The target is holo-[acyl-carrier-protein] synthase from Yersinia pseudotuberculosis serotype IB: MAILGLGTDIVEISRIEAVVERTGERLARRILSPSEWQHYQQHQQPVRFLAKRFAVKEAAAKAFGTGIRNGLAFNQFEVVNDALGKPTLRLHSRAAELAVELGVKSLHVTLADERRYACATVIIES

The starting antibody Fv, with heavy (HC) and light (LC) chains each numbered sequentially: VH: QVQLVQSGAEVKKPGASVKVSCKASGYTFTNNYMHWVRQAPGQGLEWVGWINPKNGDTFYAQKFRGRVTMTRDTSISTAYMELSRLRSDDTAVYYCARGPGEEGIAWLDYWGRGTLVTVSS VL: QAVLTQPPSVSGAPGQRVTISCTGSSSKGSSYLAVHWYQQLPGTAPKLLIYGNNNRPSGVPDRFSGSKSGTSASLAITGLQAEDEADYYCQSTYASSDATVFGGGTQLTVL

Modelled complex:
Amino acid sequence: MAILGLGTDIVEISRIEAVVERTGERLARRILSPSEWQHYQQHQQPVRFLAKRFAVKEAAAKAFGTGIRNGLAFNQFEVVNDALGKPTLRLHSRAAELAVELGVKSLHVTLADERRYACATVIIES
Amino acid sequence: QVQLVQSGAEVKKPGASVKVSCKASGYTFTNNYMHWVRQAPGQGLEWVGWINPKNGDTFYAQKFRGRVTMTRDTSISTAYMELSRLRSDDTAVYYCARGPGEEGIAWLDYWGRGTLVTVSS
Amino acid sequence: QAVLTQPPSVSGAPGQRVTISCTGSSSKGSSYLAVHWYQQLPGTAPKLLIYGNNNRPSGVPDRFSGSKSGTSASLAITGLQAEDEADYYCQSTYASSDATVFGGGTQLTVL
Repeated sequence: MAILGLGTDIVEISRIEAVVERTGERLARRILSPSEWQHYQQHQQPVRFLAKRFAVKEAAAKAFGTGIRNGLAFNQFEVVNDALGKPTLRLHSRAAELAVELGVKSLHVTLADERRYACATVIIES
Repeated sequence: QVQLVQSGAEVKKPGASVKVSCKASGYTFTNNYMHWVRQAPGQGLEWVGWINPKNGDTFYAQKFRGRVTMTRDTSISTAYMELSRLRSDDTAVYYCARGPGEEGIAWLDYWGRGTLVTVSS
Repeated sequence: QAVLTQPPSVSGAPGQRVTISCTGSSSKGSSYLAVHWYQQLPGTAPKLLIYGNNNRPSGVPDRFSGSKSGTSASLAITGLQAEDEADYYCQSTYASSDATVFGGGTQLTVL
């Protein structure tokens, strides 16, 4: 088993707040899966929810090394908590196809936030 | 059987402070935010703020910042709201209501019966 | 400043359908998230009636329903009954803030 990629991303919460204030739901529509959209709609801290999801999905794109292009989109990287509350990734559509093409057998996600920032790291391995 | 039991009615003079308690049972207290909502006589619902009992984080409506403090004691599953520098227009029923967890939904599914705070000289 | 606007009152006869609107202010792309509805019977605490625009908690009759389109949400009550006479509040969150906001409330009278 080998590490195929690693990515990390740091997101300033206030930057997400400014984007949402300016553009309404456009950011959330672009980055969230349908399931995540439903959670977002009812979340106690919607800006922080978006910031955390954005950080994970940016980190995932960096770990894959391809960026968000060529049919790859943020909403294809769905963040799901397991039974212990640990964040995991479920891949859809082009993201799932790419994972198969690269021989990805596991994804590892960690997420942290503080008052001003959200930070995520993603590792993909065979 | 989630239950939120609030402290009894209070009568206060202008300039005083009041501290209302809300004891939770029937669920894990630290799993859900606790909201405070007030209702002046004959008026609508007004959101005061929330506390996350897990870590003590709070968020207050702008109108109350500087006068309200929300705390909790996780050992007895109790949330508190303290309002200082009381005015006659703070006369209201103060409710606690259970909010969602961090991954949860922003609705208030269980409410206390309310605590009447009367401010009169 | 977030505002949810409801009509101050509505009325209906037993068996009729009534609707209660909840309209948010929207400018420059700001929007409300999901809308929740509460029923407050005289002298009691509010009770959750509808959550997430259109979901009924266990124990709420199916004659209560909710919907949302854009900045406007609606609570519908069909087969109106005398016990439905109450105050009704909508509640939501602005997408750009952590702040919870309630509508001004609607007094339903059953004639």

Every structure and binding outcome here is computed, and none is measured.

Problem: Does LC L33M, in CDR-L1, bring about stronger predicted binding than that of the starting sequence?

Solution: No, it is about the same. Methionine rests against target Y40, Q41 and P46 just as leucine does, so a flexible hydrophobic side chain of similar size apparently serves equally well. The start remains the parent sequence, on which further swaps are made.

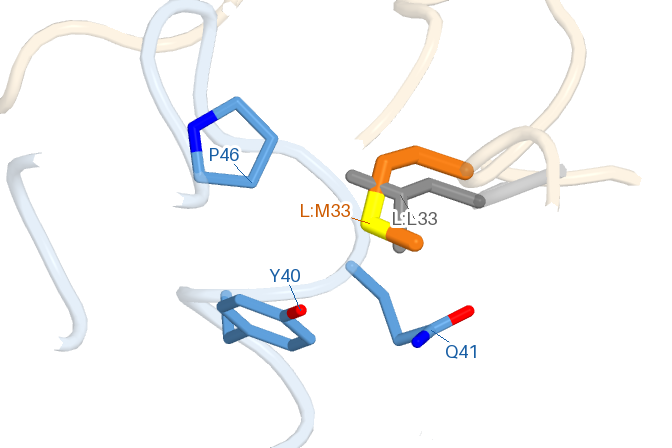
LC L33M beside target Y40, Q41 and P46, with the old side chain gray, the new one orange and target residues blue. Dashes in these pictures mark polar contacts in a single prediction; some don't hold up in repeat predictions, and the text doesn't count them.

Problem: Which direction does modelled affinity move with HC P100A, in CDR-H3?

Solution: It stays roughly put. Proline lies against target Q44, while alanine makes no consistent contact, which suggests that this particular contact contributes little. The parent sequence is kept.

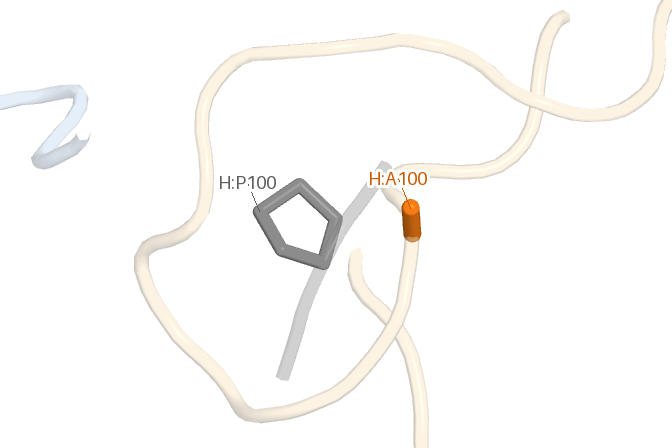
HC P100A, with the old binder laid onto the new pose and no target residue close enough to draw.

Problem: Is predicted binding lost, preserved or gained with HC A106H, LC K28W and LC S96N?

Solution: It declines sharply. In the parent sequence, HC A106 shares a backbone hydrogen bond with target Q42, and LC K28 grazes target R22 and T23. LC S96, in CDR-L3, sits against target V20 and hydrogen-bonds to E21. All three replacements add bulk, but the design cannot be placed reliably on the target and no single swap can be blamed. None is kept.

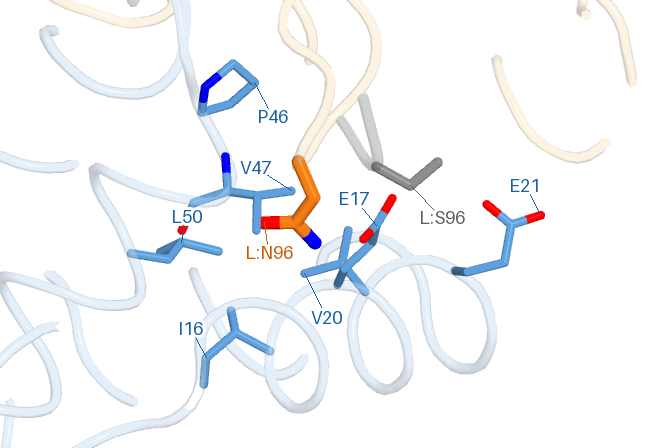
LC S96N overlaid on the parent pose, near target E17, V20, E21, P46 and V47.

Problem: In your view, is HC A106E alone a gain or a loss for predicted binding?

Solution: Seemingly a large loss, so alanine stays. No dependable pose emerges for the glutamate design. Because the backbone at this CDR-H3 position bonds directly to that of target Q42, there may be too little room for a long, charged side chain.

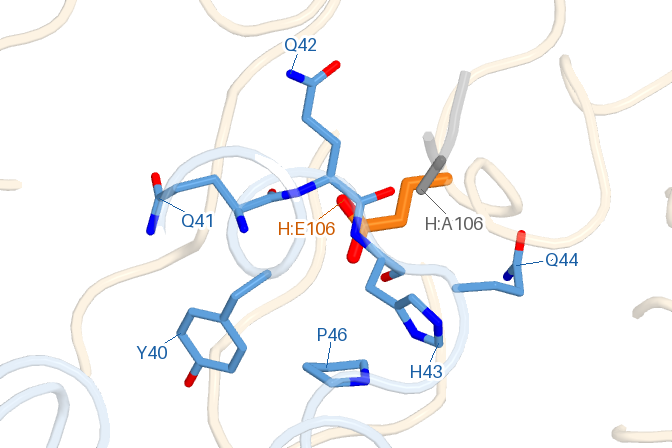
HC A106E overlaid on the parent pose, near target Q41, Q42, H43 and Q44.

Problem: Would trading the parent sequence for a design with HC P100T, LC G29L and LC Y51N improve computed binding?

Solution: No, it is a major predicted setback, and the swaps are dropped. Beforehand, HC P100 touches target Q44, LC G29 forms a backbone hydrogen bond with target G24, and framework residue LC Y51 brushes target Q42. The new contacts are uncertain. Glycine permits backbone shapes that leucine disfavors, so CDR-L1 may be distorted, though either other swap could be responsible.

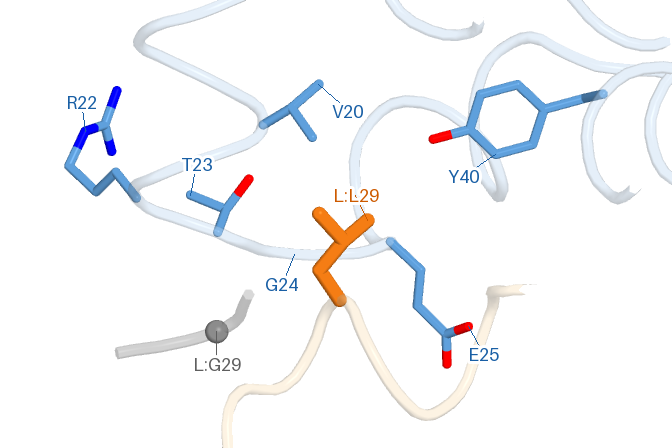
LC G29L overlaid on the parent pose, near target R22, T23, G24 and E25.

Problem: Would LC S30E, T93Y and S97D together be a gain or a loss for modelled binding?

Solution: A heavy loss, leaving the parent sequence in place. There, LC S30 hydrogen-bonds to target E21, LC T93 leans on target P46, and LC S97 just reaches target V47. The design has no trustworthy pose. Added negative charge near target E21 or crowding by tyrosine could be at fault, but the effects cannot be separated.

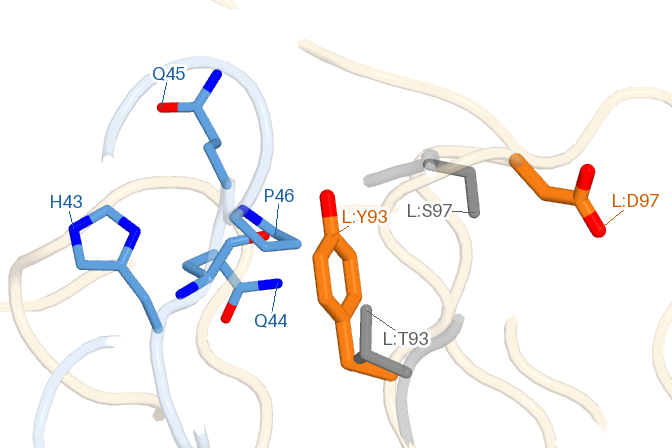
LC T93Y and S97D overlaid on the parent pose, near target H43, Q44, Q45 and P46.

Problem: Do HC Y33T, HC A106L and LC L33I bring about stronger predicted binding than that of the parent sequence?

Solution: No, it weakens greatly, and all three are discarded. Originally, HC Y33 in CDR-H1 contacts target Q44 and hydrogen-bonds to Q45, HC A106 bonds to the backbone of target Q42, and LC L33 nestles against target Y40, Q41 and P46. The new arrangement is unresolved. The result fits a size limit at HC 106 without isolating it.

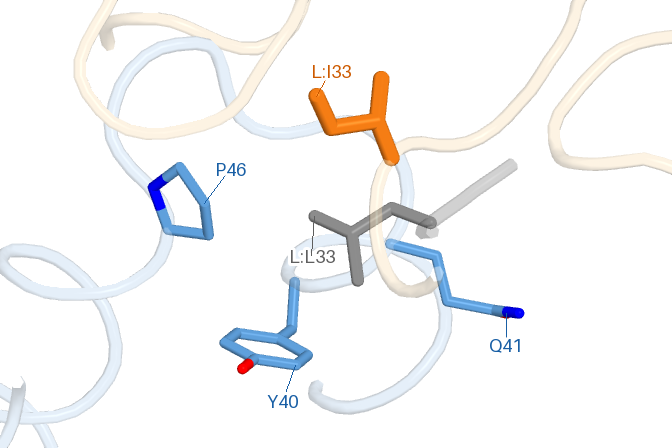
LC L33I beside target Y40, Q41 and P46.

Problem: Which direction does computed affinity move with HC A106S?

Solution: Upward. Serine retains the backbone-to-backbone hydrogen bond with target Q42, adds a side-chain bond to that residue's backbone, and settles against target Q44. Its hydroxyl seems small enough to fit where larger groups may not, while satisfying a nearby polar partner. This design becomes the parent sequence.

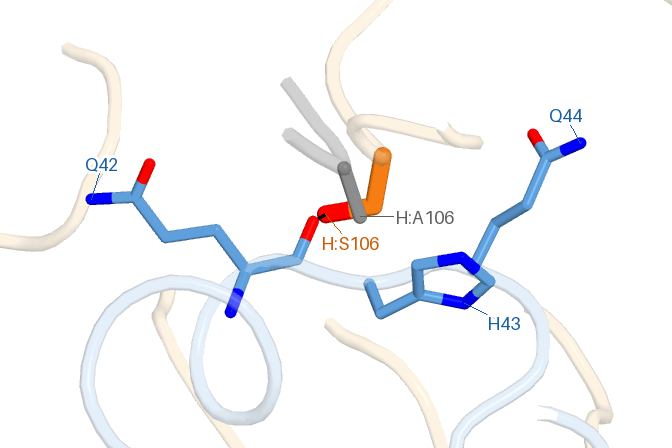
HC A106S beside target Q42, H43 and Q44.

Problem: Is predicted binding lost, preserved or gained with HC E103L, in CDR-H3?

Solution: It falls steeply, so glutamate is retained. HC E103 hydrogen-bonds to target N81 in the starting design, but in the current parent it lies against target H39 and bonds through its backbone to H39 and H43. Leucine offers the same backbone groups, yet yields no reliable pose. Glutamate's charge or flexibility may help position the loop.

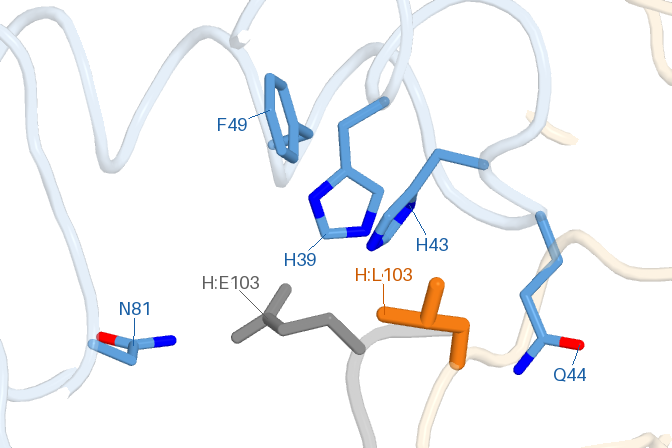
HC E103L overlaid on the parent pose, near target H39, H43, Q44, F49 and N81.

Problem: Would you judge HC Y33L a gain or a loss for modelled binding?

Solution: Seemingly a loss, and tyrosine stays. In this parent, tyrosine only skims target Q44, whereas leucine packs against it, so the local contact does not explain the result. Elsewhere, HC E103 gains a salt bridge to target K52 but loses its packing on H39, and LC T93 slips off target Q44. That wider shift may cost more than it returns.

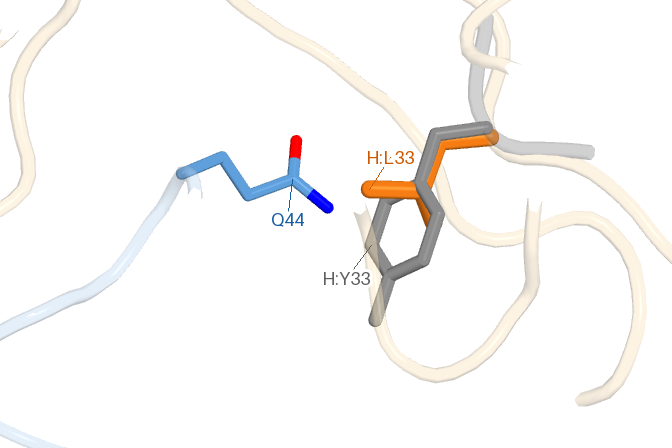
HC Y33L beside target Q44.

Problem: Would adopting LC L33I on its own improve predicted binding over the parent sequence?

Solution: No, it is a severe setback in the prediction. Leucine spans target Y40, Q41 and P46, but isoleucine holds only Q41, and LC T93 loses its contact with target Q44. Since methionine is tolerated earlier, shape probably matters: isoleucine branches next to the backbone, while the other two carry their bulk farther out. Leucine is kept.

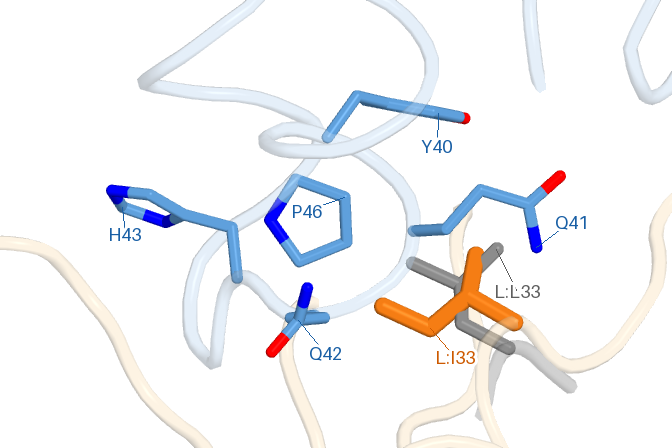
LC L33I beside target Y40, Q41, Q42, H43 and P46.

Problem: Would LC A95V, in CDR-L3, be a gain or a loss for computed binding?

Solution: A loss, so the parent sequence stands. Alanine lightly touches target V20, Y40, P46 and V47. Valine presses more firmly on V20 and P46, but LC S96 no longer packs against target V20, nor HC E103 against target H39. The extra bulk may nudge other parts of the interface out of place.

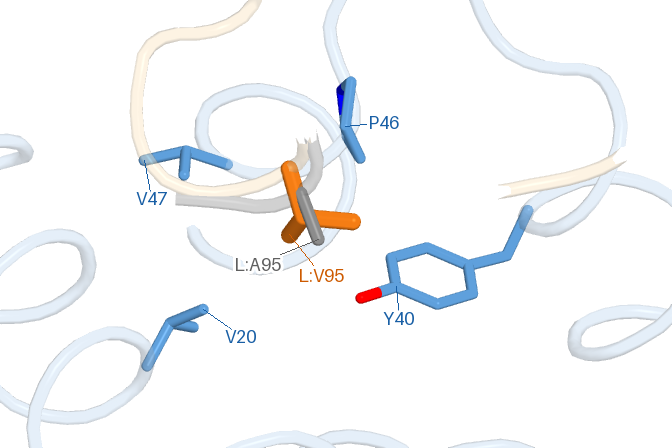
LC A95V beside target V20, Y40, P46 and V47.

Problem: Do HC W50L, HC I105Y and LC Y94H bring about stronger predicted binding than that of the parent sequence?

Solution: Yes, stronger binding is predicted, and all three enter the parent sequence. HC I105 only grazes target H39, Q42 and Q44, whereas tyrosine's broad ring lies against H39 and Q42. At HC 50, in CDR-H2, leucine keeps contact with target Q44 but gives up Q45. LC 94 brushes target E21 and P46 both before and after. Target Q44 also gains packing from HC H35 and a hydrogen bond from LC T100, while losing LC T93. The new tyrosine is a plausible contributor, but no swap is isolated.

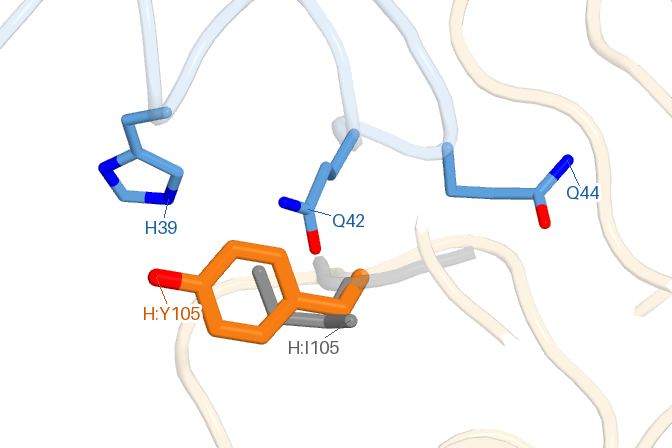
HC I105Y beside target H39, Q42 and Q44.

Problem: Which direction does modelled affinity move with HC L50W?

Solution: Upward, and the swap is kept. Leucine reaches only target Q44, while tryptophan covers Q44 and Q45, probably because its large, flat ring can span both glutamines. LC T93 returns to target Q44, as the HC H35 packing and LC T100 hydrogen bond there disappear. The previous gain therefore seems to come from HC I105Y, LC Y94H or both, in spite of HC W50L.

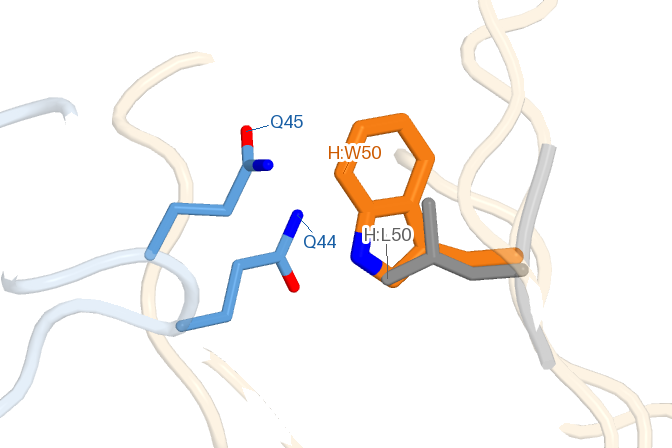
HC L50W beside target Q44 and Q45.

The best design overall carries HC I105Y, HC A106S and LC Y94H, and is predicted to bind far better than the start: VH: QVQLVQSGAEVKKPGASVKVSCKASGYTFTNNYMHWVRQAPGQGLEWVGWINPKNGDTFYAQKFRGRVTMTRDTSISTAYMELSRLRSDDTAVYYCARGPGEEGYSWLDYWGRGTLVTVSS VL: QAVLTQPPSVSGAPGQRVTISCTGSSSKGSSYLAVHWYQQLPGTAPKLLIYGNNNRPSGVPDRFSGSKSGTSASLAITGLQAEDEADYYCQSTHASSDATVFGGGTQLTVL

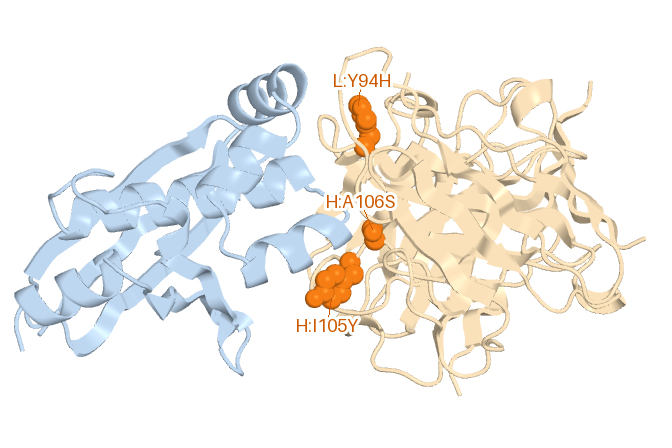
The whole final complex, with the target pale blue, the binder pale orange and side chains that differ from the start as orange spheres.

The predictions favor a binder that surrounds target H39 through R48, where a short loop joins two helices, with Q42 and Q44 at the center. In CDR-H3, they favor a small hydrogen-bonding serine at HC 106 and glutamate over leucine at HC 103. Aromatic HC Y105 and W107 lie against target Q42, although the tyrosine's benefit is seen only alongside LC H94. Around target Q44, tyrosine at HC 33 and tryptophan at HC 50 each outperform leucine, while HC H35 and the HC G104 backbone supply hydrogen bonds.

On the light chain, the predictions favor leucine or methionine at LC 33 against target Y40, Q41 and P46, and a small alanine at LC 95. The LC A34 backbone bonds to target Q41, and the short polar residues LC T93, S96 and D98 together cover target V20, E21 and Q44 through R48.

The swaps to avoid are those that put a long or charged side chain at HC 106, branch near the backbone at LC 33, or add bulk at LC 95. Closer packing at one position can still lower predicted binding when contacts elsewhere are lost.